The surface this nanobody covers is a patch of helices, strands and loops, where hydrophobic side chains lie among charged and polar ones. It belongs to the transcription regulator PadR N-terminal domain-containing protein from Amycolatopsis.

Target sequence: MRAAREMDRLATTFLIGGTDARFTAVALRRDTGLRSSRMLPLLDEMKRLGWITTEWPETDPARAQCYYRLTERGREELSDA

Starting nanobody, numbered sequentially rather than by an antibody scheme: QVQLVESGGGLVQAGGSLRLSCAASGYTFSDYVFGWYRQAPGKERELVAGIGPSPSDTYYADSVKGRFTISRDNAKNTVYLQMNSLKPEDTAVYYCAAPSASLDGKQYWGQGTQVTVSS

Predicted structure:
């Protein structure tokens, strides 16, 4: 129950953003209110299922940044839930 | 306040290995991306490898893929760079970097550690 509600918060954030939006882990924590210890395992599961992917854009080559993005598979699977 | 301290650099023959460490302090470690950068004399600083909040979220520059491995130990607040099959072209000062804990857009840098690969 609790894990399903937490997953629903993450899924809603990604679905609202669509497949073109990207999020940092910090932004996802802010938007969902989840602690990292709760959120990171859920993000790992979403990655394992192919619902989200990570990106490392090079818009600032002096700065590393990891973003999470909803995949088309994730949009389809999470919309039915 | 983020403080980053690199260690593990040195002189090594081509084909050898080194393991760099970056000890981080002053904030919640698990939320942040860390990167290893390098800068050779007269060249621009380049991102070599990055690691996300989850240890499975990694990035490598093409020049080091298959030879370098980035990892993190959140319990020890430490990021590592395992460098195998070293080449003279890998000679540089290696820096650890992380974004500001306050989200002010700043990036904090360590002091750097010299890696020298002799042919």
């Amino acid at each position: 129950m609790r894990a399903a509600r937490e997953m629903d918060r993450l899924a809603t954030t990604f679905l609202i953003g669509g497949t073109d939006a990207r999020f940092t882990a910090v932004a996802l924590r802010r938007d969902t209110g989840l602690r990292s210890s709760r959120m990171l395992p859920l993000l790992d599961e979403m990655k394992r299922l192919g619902w989200i992917t990570t990106e490392w854009p090079e818009t600032d080559p002096a700065r590393a940044q990891c973003y999470y993005r909803l995949t088309e598979r994730g949009r389809e699977e999470l919309s039915d839930a | 306040q983020v403080q980053l301290v690199e260690s593990g650099g040195g002189l090594v023959q081509a084909g050898g290995s080194l393991r760099l460490s970056c000890a981080a302090s002053g904030y919640t470690f698990s939320d942040y991306v860390f990167g290893w950068y390098r800068q050779a004399p007269g060249k621009e600083r380049e991102l070599v490898a990055g690691i996300g909040p989850s240890p499975s979220d990694t990035y490598y520059a093409d020049s080091v893929k298959g030879r370098f491995t980035i990892s993190r130990d959140n319990a020890k607040n430490t990021v590592y760079l395992q460098m195998n099959s070293l080449k003279p072209e890998d000679t540089a000062v290696y820096y650890c970097a992380a974004p500001s804990a306050s989200l002010d857009g700043k990036q904090y840098w360590g002091q750097g550690t010299q890696v020298t690969v002799s042919s």

Every structure and outcome here is computed, and binding has not been measured.

At the start, the binder's Asp31 in CDR1 and Asp57 in CDR2 form salt bridges with target Arg29 and Lys47, respectively. Binder Val33 and Tyr59 rest against target Trp56, while framework Tyr37 hydrogen-bonds to the backbone of the target loop from Ala62 to Ala64.

What happens with Gly52→Arg in the binder's CDR2? The swap is predicted to be damaging. Glycine only grazes target Trp56 and Cys66, and with arginine the binder can no longer be placed reliably. There is probably too little room for a long side chain.

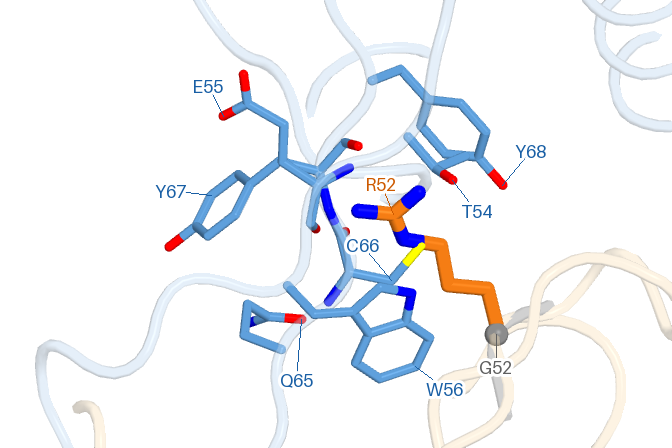
Gly52→Arg laid onto the earlier pose near target Trp56 and Cys66, with the old residue gray, the new one orange and the target's residues blue. Only one of the repeated predictions is pictured each time, with dashes for its possible hydrogen bonds; the text counts only contacts that most of the models share.

How does Pro53→Gln + Gln107→Thr fare? This pair is predicted to be tolerated, with no real gain, so the starting design stays. In CDR2, proline's packing against target Ala25 and Leu40 fades to a light touch. In CDR3, position 107 leaves target Arg63 and hydrogen-bonds to the backbone of target Pro61. Gains and losses may cancel.

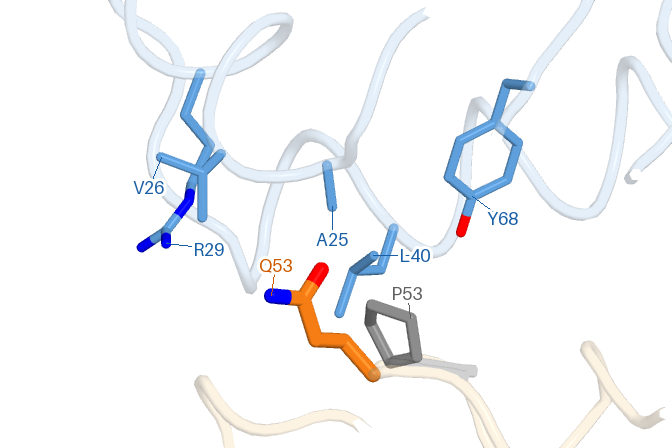
Pro53→Gln beside target Ala25, Val26 and Leu40.

And Asp31→Tyr + Gly50→Arg, spanning CDR1 and CDR2? The variant is predicted to be damaging, and no dependable pose emerges. Tyrosine removes the carboxylate that pairs with target Arg29 and hydrogen-bonds to target Ser36. Arginine adds bulk where glycine just brushes target Trp56. Either swap could be responsible.

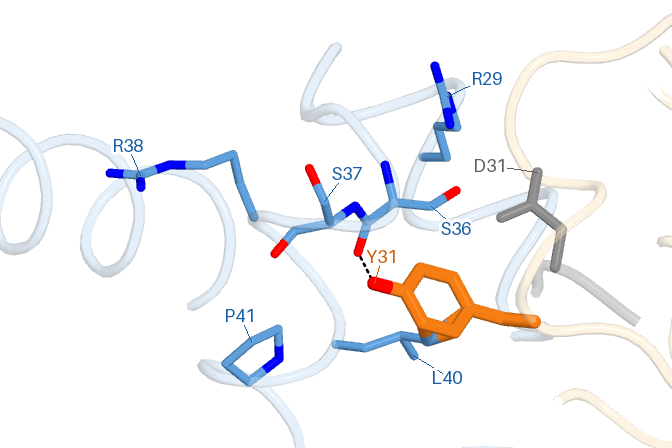
Asp31→Tyr with target Arg29, Ser36 and Leu40.

What comes of Val33→Glu + Gln107→Leu? The swaps are predicted to be neutral overall and are not kept. In CDR1, glutamate gives up valine's contact with target Trp56 and Ala64 but hydrogen-bonds to the backbone of target Gln65. Leucine lies along target Pro61, Ala62 and Arg63. The binder seems to trade one hold on this loop for a comparable one.

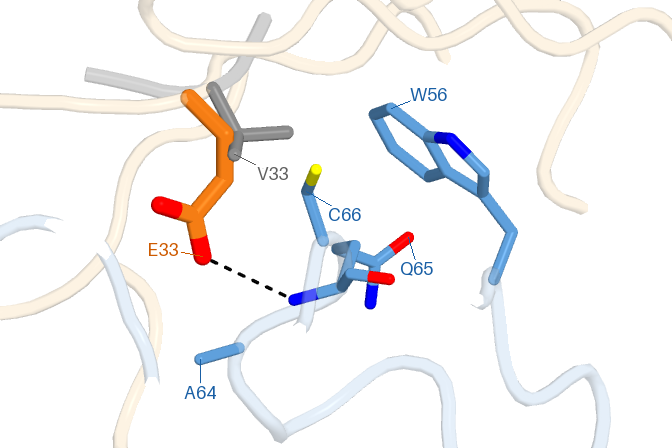
Val33→Glu among target Trp56, Ala64, Gln65 and Cys66.

What about an acid in CDR2, Gly52→Glu? It is predicted to be damaging. In place of glycine's faint contact with target Trp56 and Cys66, there is no trustworthy binding geometry. Since opposite charges both do poorly here, size is the likelier problem.

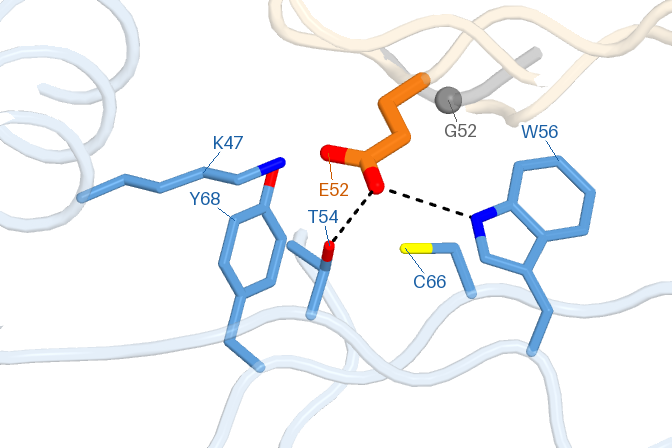
Gly52→Glu near target Thr54, Trp56 and Cys66.

How do the neighbouring swaps Gly52→Leu + Pro53→Glu behave? Together they are predicted to be damaging, leaving the binder's placement uncertain. Leucine may crowd the space beside target Trp56, as arginine and glutamate appear to. However, the proline that sits against target Ala25 and Leu40 is also gone, so the blame cannot be assigned.

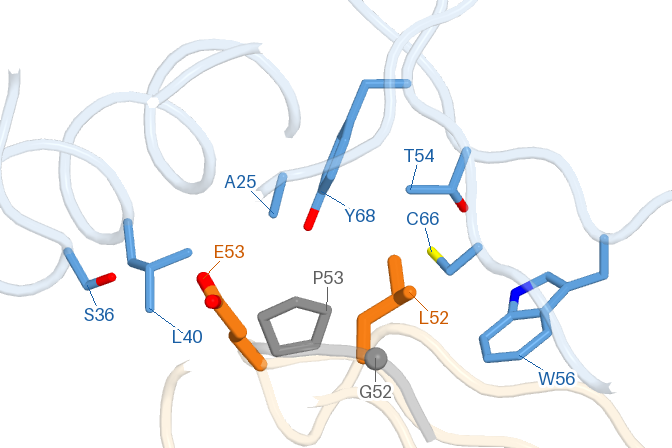
Gly52→Leu + Pro53→Glu laid onto the earlier pose, with target Ala25, Leu40 and Trp56.

Where does Ser56→Asn + Ala97→Thr lead? This variant is predicted to be advantageous and becomes the best design so far. In CDR2, serine scarcely reaches the target's helix, whereas the longer asparagine hydrogen-bonds to target Asp44 and, through its backbone, to target Lys47. Binder Thr97 in CDR3, like the alanine before it, has no lasting target contact. The new bonds are a plausible explanation, but Ser56 makes similar ones in the neutral Pro53→Gln + Gln107→Thr variant, and an indirect effect of threonine remains possible.

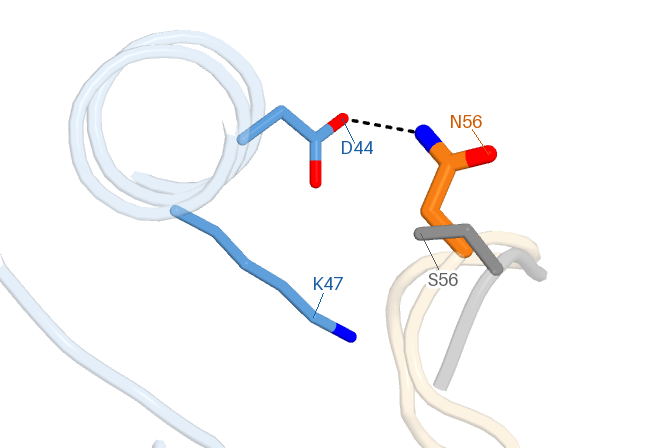
Ser56→Asn facing target Asp44 and Lys47.

What does Asp57→Asn do to this new design? The swap is predicted to be severely damaging. The CDR2 aspartate forms a salt bridge with target Lys47, hydrogen-bonds to target Tyr68 and nestles against target Thr54 and Cys66. Asparagine has nearly the same shape but no charge, and yields no reliable pose. The charge apparently matters much more than any repulsion from nearby target Asp44.

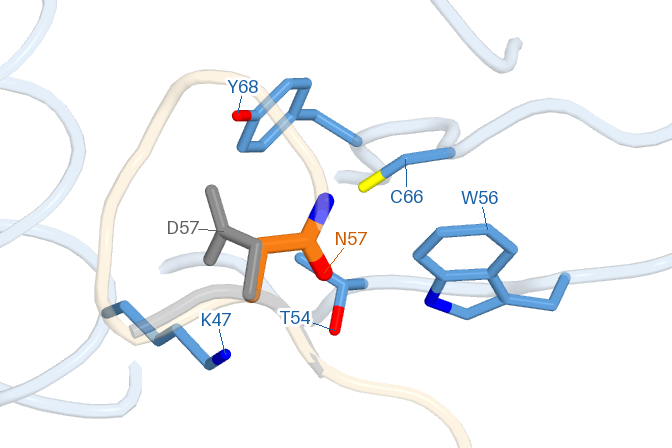
Asp57→Asn laid onto the earlier pose, with target Lys47, Thr54 and Tyr68.

What if CDR2 takes Pro53→Arg + Asn56→Ser? The combination is predicted to be strongly damaging, and the binder finds no convincing position. It loses the proline against target Ala25 and Leu40, along with the asparagine bonded to target Asp44. Arginine might be crowded, or repelled by target Arg29, but its effect cannot be separated from the return to serine.

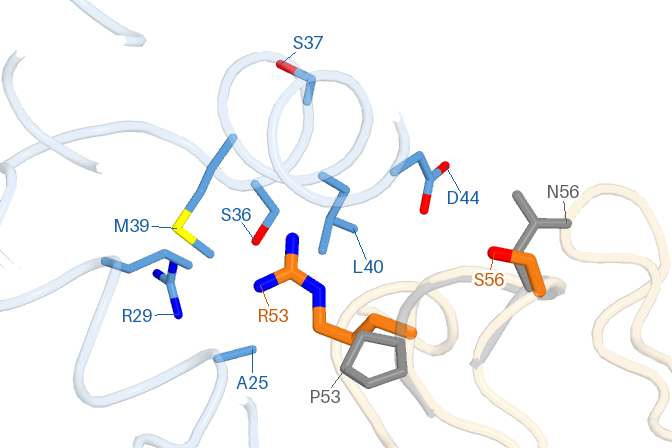
Pro53→Arg + Asn56→Ser laid onto the earlier pose, with target Arg29, Leu40 and Asp44.

How does CDR1 respond to Gly35→Ile? The swap is predicted to be advantageous and is carried forward. Glycine makes no consistent contact, while isoleucine reaches target Ala64. Its branched hydrophobic side chain probably fills a gap beside the target's loop, outweighing the loss of a hydrogen bond from binder Gln107 to the backbone of target Pro61.

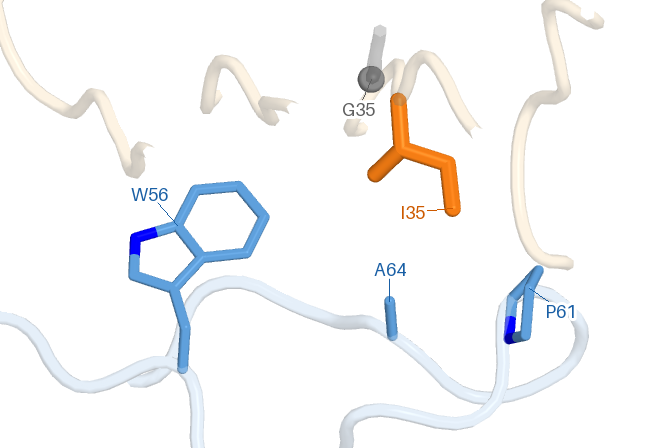
Gly35→Ile with target Trp56, Pro61 and Ala64.

What follows from Ser30→Asp + Tyr59→Phe? The pair is predicted to be tolerated, leaving the best design so far unchanged. Position 30 in CDR1 only skims target Ser36 with either side chain. In CDR2, phenylalanine lies against target Trp56 as tyrosine does, suggesting that the ring is enough in this setting.

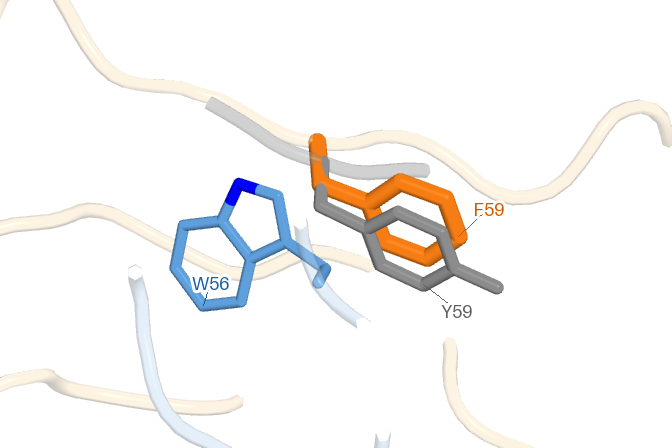
Tyr59→Phe beside target Trp56.

And Ser100→Asp, in CDR3? It is predicted to be highly advantageous, giving a new best design so far. Serine has no stable partner, but aspartate rests against target Val26 and hydrogen-bonds to target Gln65, apparently tying CDR3 to both a helix and a loop. Contacts also shift elsewhere: binder Asp31 settles against target Ser36 and Leu40, binder Asp57 gains a hydrogen bond to target Thr54, and binder Ser54 loses its bond to target Asp44.

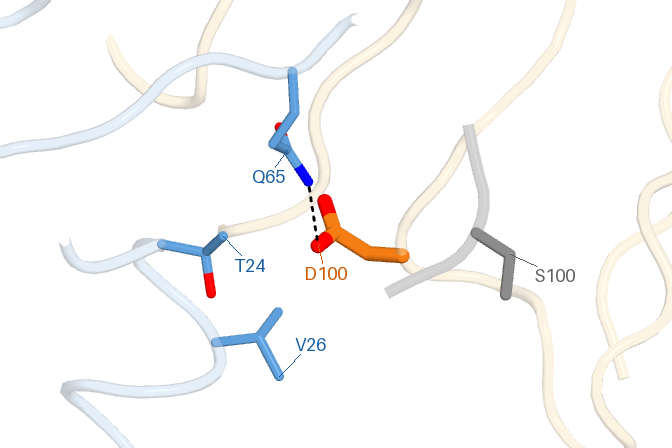
Ser100→Asp with target Thr24, Val26 and Gln65.

What is the effect of Thr58→Tyr + Tyr59→Phe in CDR2? This variant is predicted to be very damaging. Position 58 hardly meets target Trp56 before or after. Phenylalanine keeps its contact with that tryptophan but loses the one tyrosine now makes with target Thr59. The earlier tolerance of Tyr59→Phe casts suspicion on the bulk at 58, although the interface has changed since then.

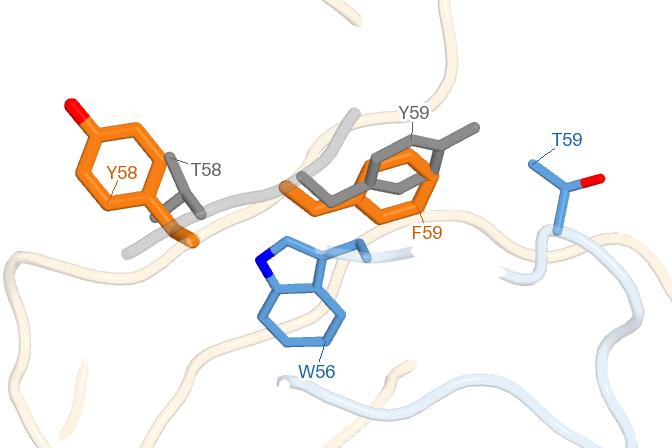
Thr58→Tyr + Tyr59→Phe near target Trp56 and Thr59.

What happens on reversing a CDR1 swap, with Ile35→Gly? The reversal is predicted to be severely damaging. Isoleucine by now touches target Trp56 as well as Ala64, and glycine holds neither. This single swap supports the idea that hydrophobic bulk fills a gap here.

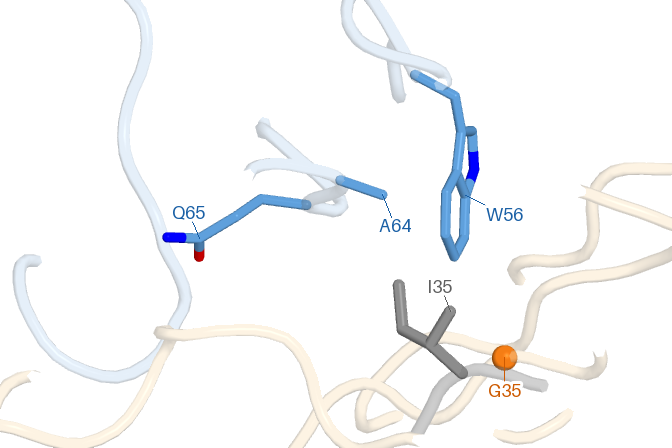
Ile35→Gly with target Trp56, Ala64 and Gln65.

How about Pro53→Met + Thr58→Phe, both in CDR2? The pair is predicted to be damaging. Methionine keeps proline's contact with target Leu40 and adds target Ala25, while position 58 still only brushes target Trp56. Those contacts do not explain the decline. Elsewhere, binder Asp31 loses its hold on target Ser36 and Leu40, perhaps because one swap or both shift how the binder sits.

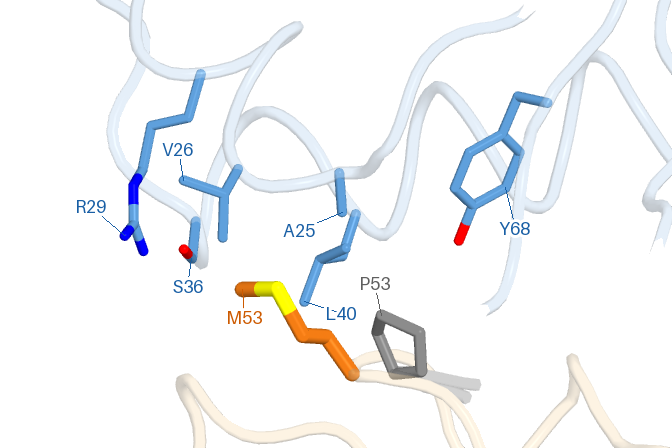
Pro53→Met among target Ala25, Ser36 and Leu40.

What does Asp100→Ala do in CDR3? It is predicted to be strongly damaging. The packing against target Val26 and the hydrogen bond to target Gln65 disappear, leaving a glancing contact with target Ala62. With serine and alanine both far behind, aspartate's reach and carboxylate seem to be what count.

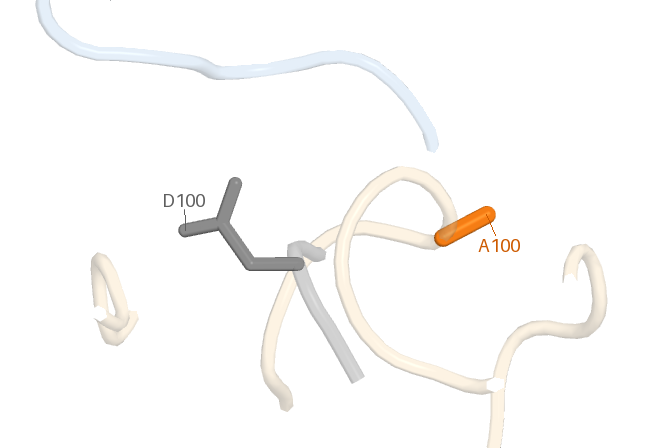
Asp100→Ala with the old binder laid onto the new pose and no target residue close enough to be drawn.

And Tyr32→Leu, in CDR1? This swap is predicted to be damaging. Tyrosine leans on target Val26, which leucine scarcely reaches, and neighbouring binder Asp31 loses contact with target Leu40. The longer, flat ring probably spans this distance better.

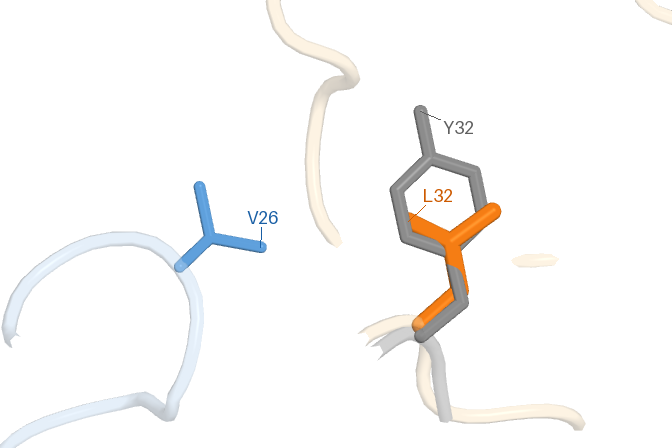
Tyr32→Leu beside target Val26.

The best design overall carries Gly35→Ile + Ser56→Asn + Ala97→Thr + Ser100→Asp. It is predicted to be far better than the start, with a confidently modelled interface.

Final sequence: QVQLVESGGGLVQAGGSLRLSCAASGYTFSDYVFIWYRQAPGKERELVAGIGPSPNDTYYADSVKGRFTISRDNAKNTVYLQMNSLKPEDTAVYYCTAPDASLDGKQYWGQGTQVTVSS

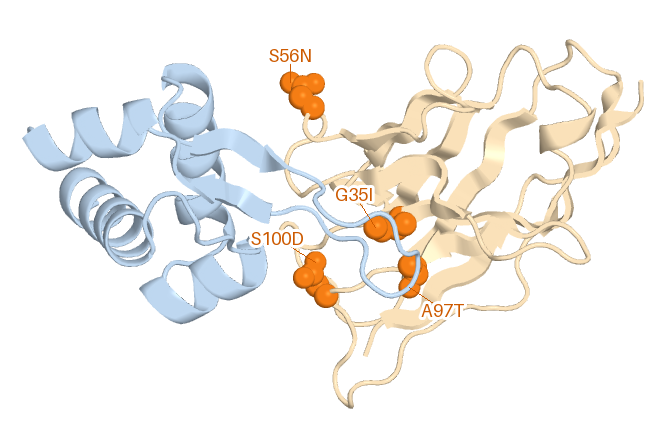
The whole final complex, with the target pale blue, the binder pale orange and the side chains that differ from the start as orange spheres.

What, then, does this target want? The predictions favor a hydrophobic centre flanked by well-placed aspartates. Binder Val33, Ile35 and Tyr59 gather around target Trp56, while framework Tyr37 and Leu47 cover the adjoining loop. On the helical side, the ring of binder Tyr32 meets target Val26, and binder Pro53 meets target Leu40. Among the binder's acids, Asp57 pairs with target Lys47, Asp100 bonds to target Gln65, and Asp31 pairs with target Arg29. Single swaps support Tyr32, Ile35, Asp57 and Asp100 most directly, whereas Asn56 and Thr97 are favored only as a pair.

The predictions argue against replacing binder Gly52 with a large residue, stripping the side chain from position 35, or removing the carboxylate at 57 or 100. Aromatic residues at 58 also look unfavorable, though they appear only alongside other swaps. Binder positions 30, 33 and 107 seem more forgiving, accepting different chemistry in paired swaps with little predicted change.